A binder for this site on a Burkholderiales nitric oxide synthase had to meet two kinds of chemistry at once. Tryptophan and phenylalanine rings, which favor burial, lay on a helix and a neighboring strand among glutamate, aspartate and arginine side chains, which are costly to pull out of water without a polar partner.

Target sequence: MSTPSKLLILVGTMTNTAEYVAQAIEMDCADLVSSIEVRLMDGLGIQVFEEDALYVICTSTYGAGDVPDNARHLYESLASEPKYLGSVRYGVIALGDSVYPQTFCNGGLRFDERLADLGAVRIGEVFRHDASAGTEPEVVCTAWAREWLAFALNATT

The starting binder was a 121-residue nanobody: QVQLQESGGGLVQAGGSLRLSCAASGRTDSISLLGWYRQAPGKERELVATIFSVGSAMYADSVRGRFTIARDNAKNTVYLQMNSLNPEDTAVYYCNAQSLRRGSADADEYWGQGTQVTVSS

Co-folded model of the target and the binder:
């Protein structure tokens, strides 16, 4: 019998929106895996990707398209301490606001680019949520995450 | 129960385009994933593309950039636009729908009858 999979949601946020999204996913998707952990990126390094988990990067965009402050150490470690991440399977929830079109969702897109450069395998497209869309991020991101997780679990078996 | 009806297959020259459609009927409000698989002669069935109810898509590497999947949730129809076709794309294309269950990672899975796509060189 295989061990049930777990989901690790890594959260980059300046306010609380990405954390609220991750918490909503944890609550709604608890029936799909044995374990879901929401972990803020504060102080994390590339070593976080050594865990036996599916990963979701859930992050906002700050300033001129930067990662949030709490995500900076992890983001920088992907360039300064590179290692091959070919066994890593991940999804991305990129939060942004189309009022700022030049930097829309760049926080999540920057993470995706570095993970892919290290050989990590993204499952599905980067999921972009637009604060200006008139949709609630917790609702749409949870709907995405449920379908994503079901697909990812079937793809890994 | 969900029923799937494919259309749009046929014969096309290399470099050409086709658009496949798949209409879902029955308990369509339960459908989470809609997509396309293909099976070439002598090969196993493989994923081509799938699209989530929220519009997020996944593509096989061999078709990325050439094929586009789209979904109309109001009509419960999924489309596959296939451009820059080559002979390796020759296969029977099957529509697939998955309905997610509460309480498990398992999904109920439904298949269409298949539509033949043949790409001549």
């Amino acid at each position: 019998m295989s061990t049930p999979s777990k989901l690790l949601i890594l959260v980059g946020t300046m306010t609380n929106t990405a954390e609220y999204v991750a918490q909503a996913i944890e609550m709604d998707c608890a029936d799909l895996v044995s374990s879901i952990e929401v972990r803020l990126m504060d102080g994390l390094g590339i070593q976080v990707f050594e865990e036996d988990a599916l990963y979701v990067i859930c992050t906002s965009t700050y300033g001129a398209g930067d990662v949030p402050d709490n995500a900076r150490h992890l983001y920088e470690s992907l360039a300064s301490e590179p290692k091959y991440l070919g066994s890593v399977r991940y999804g991305v929830i990129a939060l942004g606001d189309s009022v700022y079109p030049q930097t829309f969702c760049n926080g999540g897109l920057r993470f995706d680019e570095r993970l892919a450069d290290l050989g990590a395998v993204r499952i599905g497209e980067v999921f972009r949520h637009d604060a200006s869309a008139g949709t609630e991020p917790e609702v749409v991101c949870t709907a995405w995450a449920r379908e994503w997780l079901a697909f990812a679990l079937n793809a890994t078996t | 129960q969900v029923q799937l009806q494919e259309s749009g297959g046929g014969l096309v020259q290399a470099g050409g385009s086709l658009r496949l459609s798949c209409a879902a009927s029955g308990r369509t409000d339960s459908i989470s994933l809609l997509g396309w698989y293909r099976q070439a002669p002598g090969k196993e069935r493989e994923l081509v593309a799938t699209i989530f109810s929220v519009g997020s898509a996944m593509y096989a590497d061999s078709v990325r950039g050439r094929f586009t999947i789209a979904r109309d949730n109001a009509k419960n129809t999924v489309y596959l636009q296939m451009n820059s076709l080559n002979p390796e794309d020759t296969a029977v294309y099957y529509c697939n729908a998955q309905s997610l269950r509460r309480g498990s990672a398992d999904a109920d899975e439904y298949w269409g009858q298949g539509t033949q796509v043949t790409v001549s060189s």

Residues are numbered sequentially along each chain, not by an antibody scheme. All structures and effects on binding here were a prediction model's presumably reasonable guesses, and none was measured. Each round changed the best binder so far, called the reference.

At the start, the binder's CDR2 loop lay against target F127, W144, E147, W148 and F151. CDR1 and framework residues L47 and T50 added contacts along the helix, while CDR3 reached target D28, D31, R146, E147 and A150.

## Round 1: A57V

Binder A57, in CDR2, shared a backbone-to-backbone hydrogen bond with target E125. Against the reference, A57V was predicted to be equivalent, and it was not kept. Valine preserved the bond, which needs no particular side chain, and binder R64 gained a salt bridge to target E125 without evident benefit.

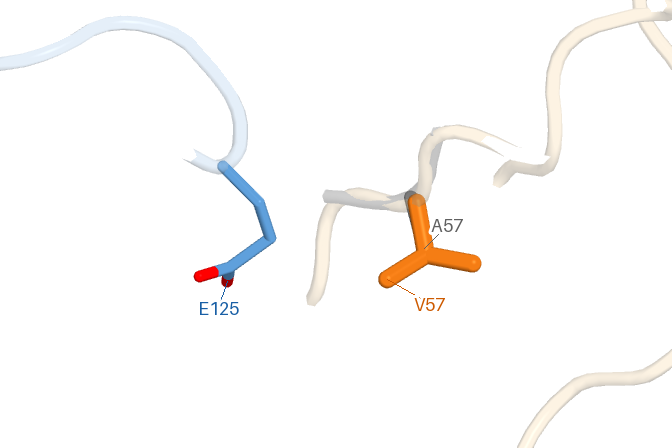
A57V is shown beside target E125, with the old side chain gray, the new one orange and the target blue. Each close-up shows one of several predicted models, with close polar atoms joined by dashes; the text follows the consensus of the predictions, so the two can differ.

## Round 2: S32D

Binder S32, in CDR1, rested against target E147. Modeling suggested that, with S32D, the binder gained affinity, and this variant became the reference.

Aspartate still touched E147, bringing like charges together, so the local contact did not explain the gain. Elsewhere, binder S56 met target F127, and binder R64 and R102 formed salt bridges with target E125 and D31, respectively. The benefit may have come from this wider adjustment.

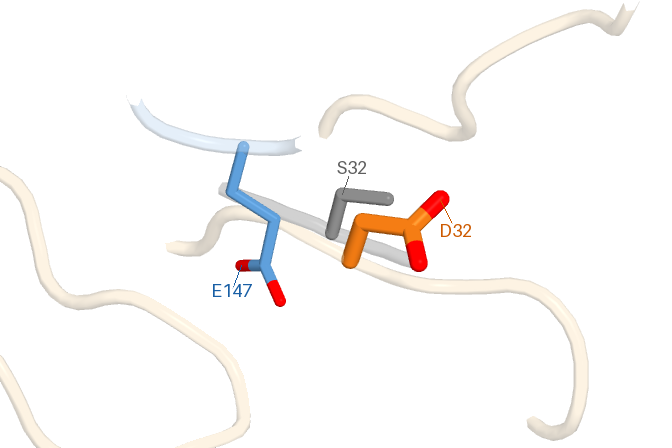
S32D is shown with target E147.

## Round 3: L33M and L100I

Binder L33, in CDR1, touched target E147 and F151, while L100, in CDR3, lay against target R146, E147 and A150. The computed verdict on L33M with L100I was an improved binder, and both changes were carried forward.

Methionine kept only the F151 contact, isoleucine kept all of leucine's partners, and binder R102 stopped packing against target R146. A better nonpolar fit along the helix was plausible, but neither change could be credited alone.

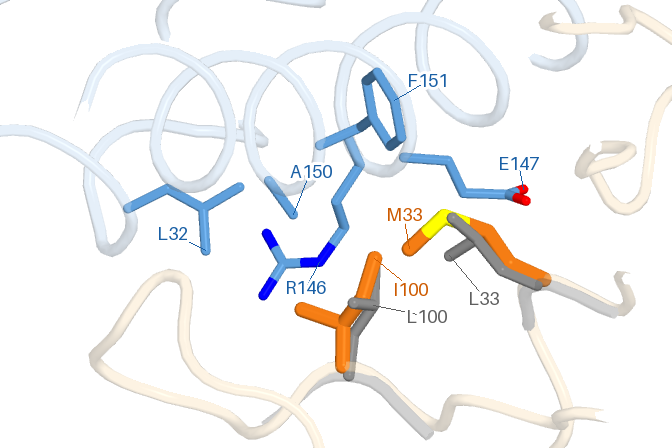
L33M and L100I are shown with target L32, R146, E147, A150 and F151.

## Round 4: F52Y

The ring of binder F52, in CDR2, sat against target W144, E147 and W148. The binder bearing F52Y fell far short of the reference in the prediction and was dropped. It could not be placed reliably on the target. The added hydroxyl may have been hard to accommodate among the aromatic rings without a hydrogen-bond partner.

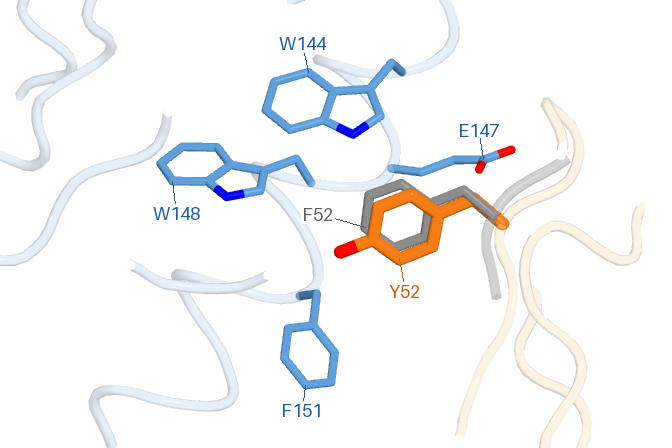
F52Y is shown with target W144, E147, W148 and F151.

## Round 5: M58Q and R102S

Binder M58, in CDR2, covered target I123, G124 and F151, and R102, in CDR3, lay near the likewise positive target R146. In brief, the forecast for M58Q with R102S was far worse, and the reference stood.

No dependable binding arrangement emerged. A polar amide may have suited the nonpolar patch poorly, or losing the arginine may have mattered, but the pair left these possibilities unresolved.

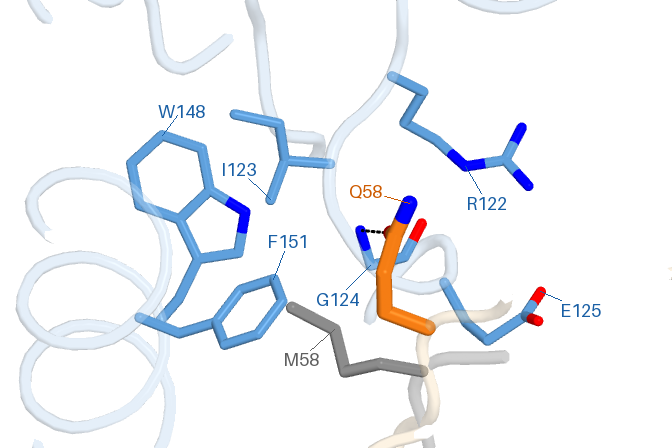
M58Q is shown with target R122, I123, G124, E125, W148 and F151.

## Round 6: S53T

Binder S53, in CDR2, hydrogen-bonded to target E147 through both its backbone and its side chain. The S53T substitution was neutral for predicted affinity, so serine stayed. Threonine retained both bonds and added some packing against E147, which suggested that the shared hydroxyl mattered more than the extra methyl group.

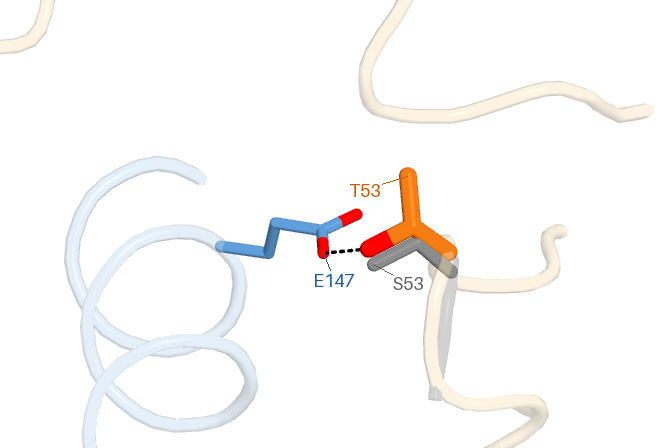
S53T is shown with target E147.

## Round 7: R102E

Binder R102 held its positive charge close to target R146, and R102E reversed that charge. Compared with the reference, modeled binding was weaker, and the change was discarded.

Glutamate only grazed target D31 and R146, forming no salt bridge. The acidic target residues D28 and D31, both partners of the arginine in earlier models, may have made this neighborhood unwelcoming to another negative charge.

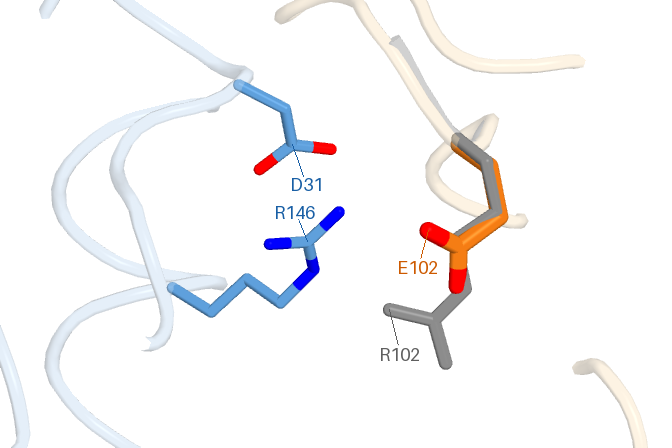
R102E is shown with target D31 and R146.

## Round 8: I100F

Binder I100 nestled against target R146, E147 and A150. Modeling suggested that I100F cost the binder much of its affinity, so isoleucine remained.

Phenylalanine touched E147 and A150 but lost R146, and binder T50 came away from target F151. The larger, rigid ring probably fitted the helix surface poorly and disturbed packing farther along it.

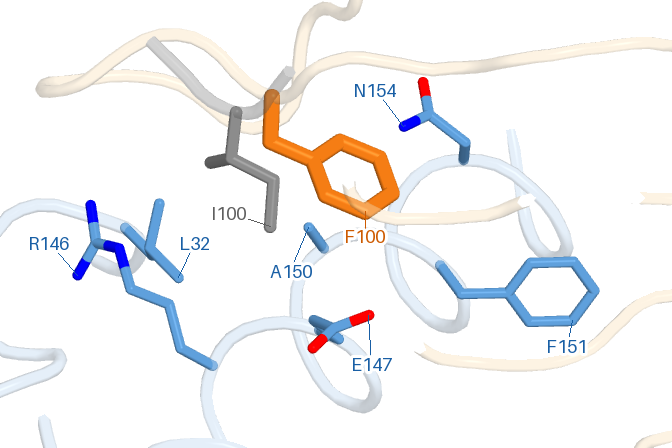
I100F is shown with target L32, R146, E147, A150, F151 and N154.

## Round 9: F52L and M58F

Binder F52 contacted target W144, E147 and W148, while binder M58 contacted target I123, G124 and F151. For F52L with M58F, the predicted verdict was an equivalent binder, and neither change was adopted.

Leucine kept W144 and E147 but lost W148, which the new F58 picked up alongside methionine's former partners. One side chain may have compensated for the other.

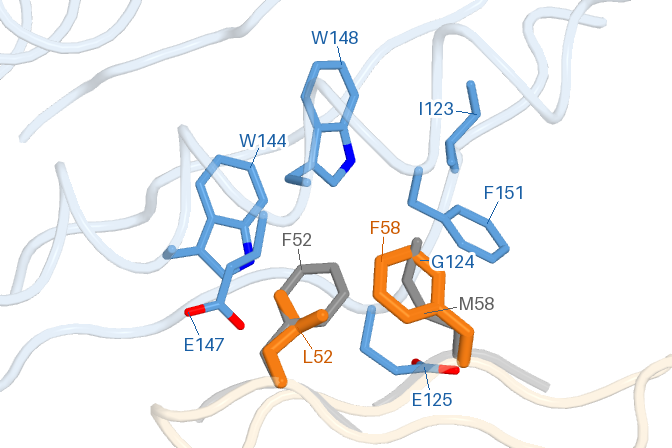
F52L and M58F are shown with target I123, G124, W144, E147, W148 and F151.

## Round 10: A57I

In this reference, binder A57 made only glancing contact with target G124 and E125. The binder bearing A57I was computed to underperform the reference by a wide margin and was set aside.

Isoleucine scarcely reached E125, and binder V54 traded target F127 for A143. Since valine had been tolerated in the starting design, the still larger side chain may have shifted CDR2, though the contacts hardly explained so large a loss.

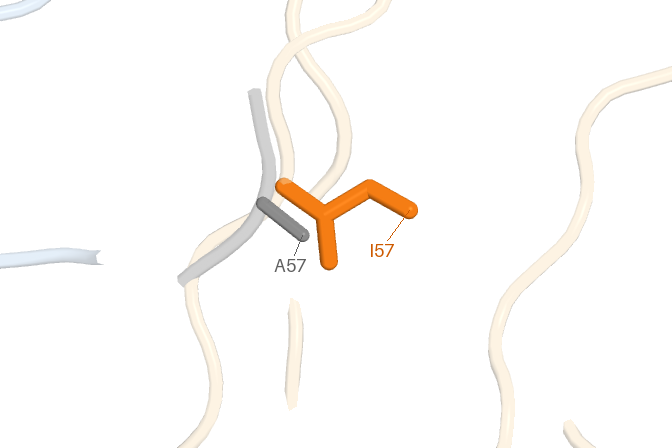
A57I is shown with no target residue near enough to draw.

## Round 11: I100R

Binder I100 offered a compact hydrocarbon surface to target R146, E147 and A150. Summed up briefly, the prediction for I100R was much worse, and the reference was unchanged.

The variant had no trustworthy position on the target. Arginine might have been repelled by R146, but together with the phenylalanine result, the simpler inference was that large side chains fitted badly here.

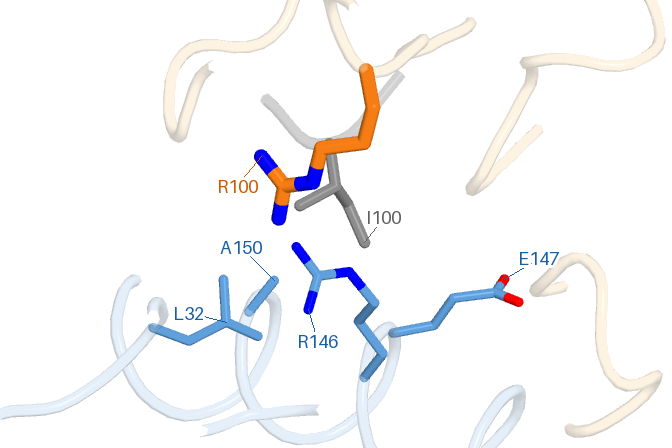
I100R, laid onto the earlier design's pose, is shown with target L32, R146, E147 and A150.

## Round 12: F52G

F52G removed the binder side chain that lay against target W144, E147 and W148. Set against the reference, its expected binding was equivalent, and F52 was retained.

Glycine merely brushed E147, but binder M33 now reached that residue and binder M58 reached W148. These flexible methionines may have made up for the missing ring, echoing the part played by position 58 in round 9.

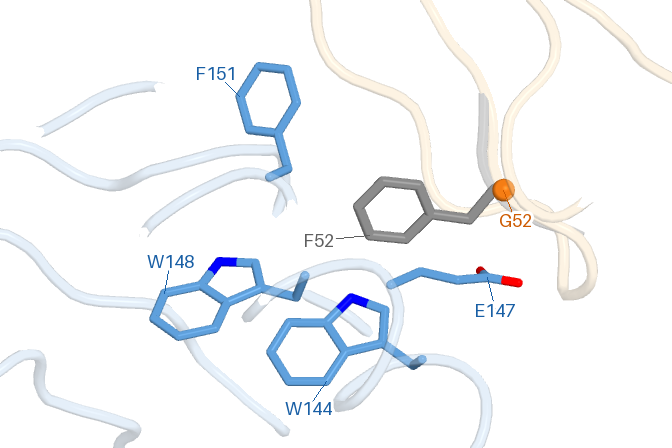
F52G is shown with target W144, E147, W148 and F151.

## Round 13: V54I

Binder V54, in CDR2, leaned on target F127 and W144. Upon V54I, the modeled binder lost affinity, so valine stayed. Isoleucine touched the same two rings, leaving no clear explanation in the contacts. There may simply have been too little room for another carbon.

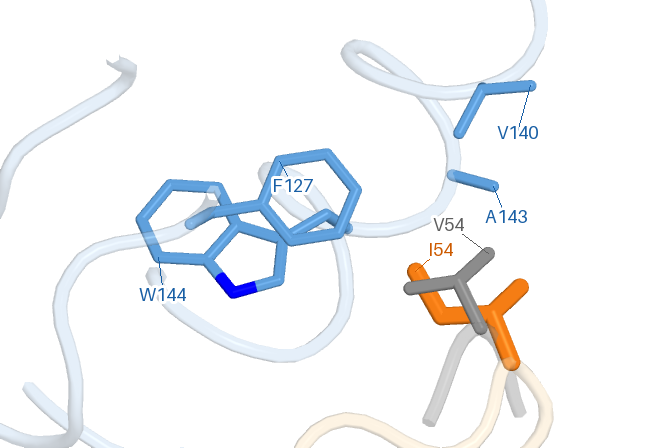
V54I is shown with target F127, V140, A143 and W144.

## Round 14: S53D

Binder S53 held target E147 with backbone and hydroxyl hydrogen bonds. The computed verdict on S53D was a severely impaired binder, which was not pursued.

The backbone bond survived and binder V54 gained target A143, but the side-chain bond gave way to two neighboring negative charges. Serine and threonine can donate a hydrogen bond to glutamate, whereas charged aspartate cannot, which likely explained the difference.

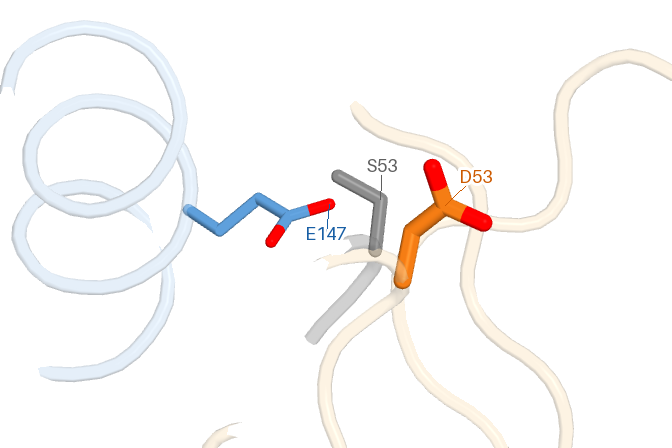
S53D is shown with target E147.

## Round 15: M58V

Binder M58 stretched across target I123, G124 and F151. The binder bearing M58V outperformed the reference in the prediction and took its place.

Valine gave up I123 but kept G124 and F151. Binder F52 gained contact with target F151, and the backbone of binder A57 gained a hydrogen bond to target E125. A shorter, still nonpolar side chain may have let CDR2 settle closer.

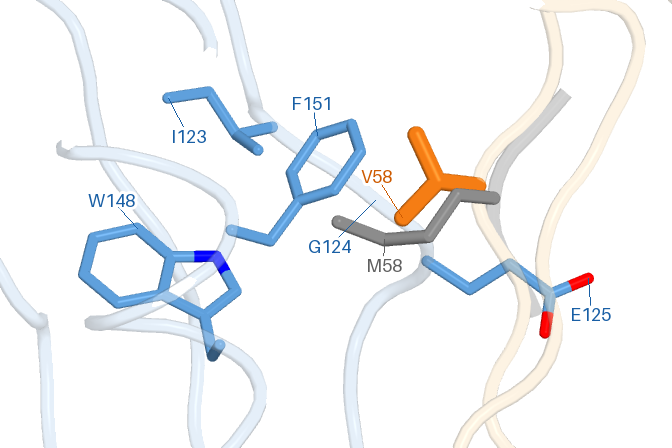
M58V is shown with target I123, G124, E125, W148 and F151.

## Round 16: D32T

Binder D32 touched target E147 despite their shared charge. The D32T substitution reduced predicted affinity and was rejected.

Threonine kept the contact without the repulsion, but the backbone hydrogen bond between binder S104 and target D31 disappeared. As in round 2, aspartate was favored over a small hydroxyl residue, perhaps through effects elsewhere in the interface.

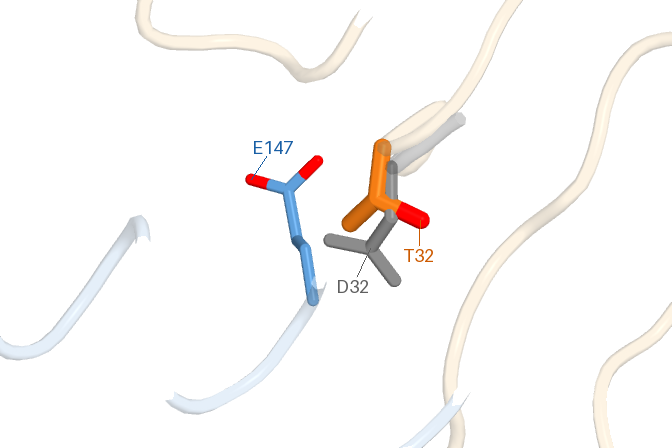
D32T is shown with target E147.

## Round 17: F52V

Binder F52 now touched target F151 as well as W144, E147 and W148. Put shortly, F52V was predicted to be far worse, and phenylalanine stayed.

The model found no convincing placement. Lost bulk alone could not explain this, because glycine had been tolerated. Possibly the shorter binder V58 could not fill in as methionine or phenylalanine had, or valine's branching near the backbone suited position 52 poorly.

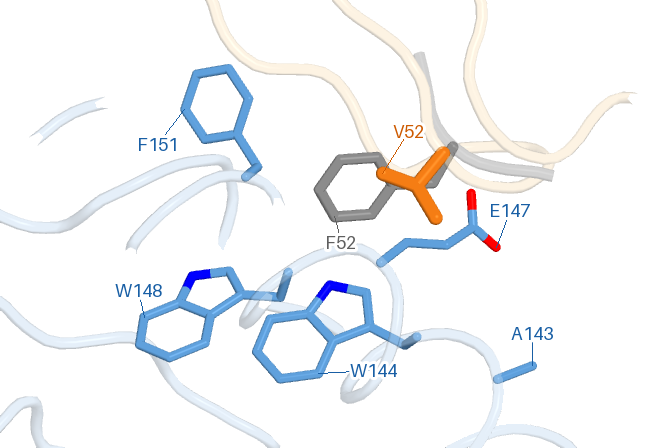
F52V, laid onto the earlier design's pose, is shown with target A143, W144, E147, W148 and F151.

## Round 18: D32N and R101G

Binder D32 lay against target E147, while R101, in CDR3, only skimmed target D31, L32 and R146. Together, D32N and R101G were neutral with respect to computed affinity and were not kept.

Asparagine still touched E147, the glycine backbone hydrogen-bonded to R146, and binder R102 gained a salt bridge to target D28. However, binder S104 lost its bond to target D31, and binder A105 lost its hold on target L153 and N154. The gains and losses may have canceled.

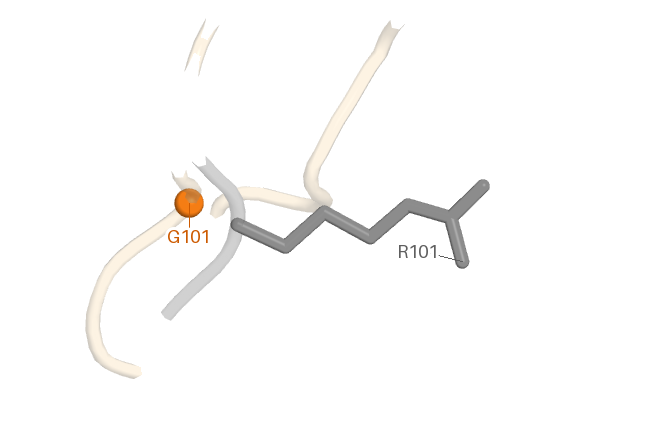
R101G is shown with no target residue near enough to draw.

## The resulting design

The best design was the reference set in round 15, carrying S32D, L33M, M58V and L100I. It was predicted to bind far better than the start, with a confidently modeled interface.

Final sequence: QVQLQESGGGLVQAGGSLRLSCAASGRTDSIDMLGWYRQAPGKERELVATIFSVGSAVYADSVRGRFTIARDNAKNTVYLQMNSLNPEDTAVYYCNAQSIRRGSADADEYWGQGTQVTVSS

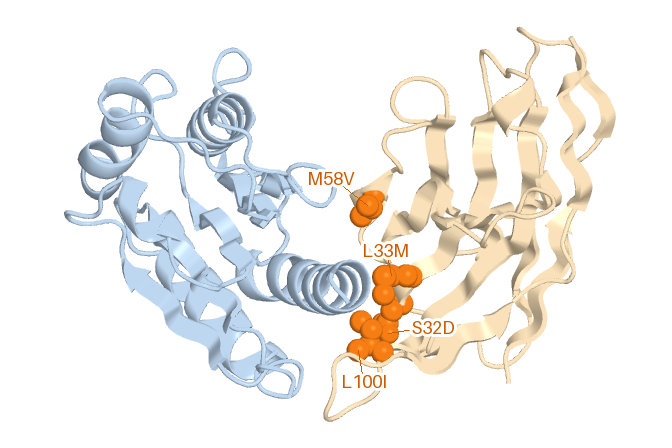
The final complex is shown with the target pale blue, the binder pale orange and the side chains that differ from the start as orange spheres.

## What the predictions favored

Binder CDR2 carried much of the interface, with nonpolar side chains against the target's rings. The predictions favored F52 against target W144, W148 and F151, V54 against target F127 and W144, and a compact V58 that joined binder M33, L47 and T50 around target F151. Binder positions 52 and 58 seemed best considered together, since the ring at 52 proved dispensable only in variants with a larger residue at 58.

Among the polar contacts, the predictions favored a hydroxyl at binder position 53 for target E147, and a small residue at 57 whose backbone could pair with target E125. Aspartate was preferred to serine or threonine at binder position 32, for unclear reasons. In CDR3, a medium aliphatic side chain at 100 suited the helix, while binder residues 103 to 105 made backbone hydrogen bonds to target D31 and N154.

The binder changes to avoid, by these predictions, were acids at 53 or 102, phenylalanine or arginine at 100, isoleucine at 54 or 57, and M58Q combined with R102S. At position 52, tyrosine was disfavored, as was valine alongside V58.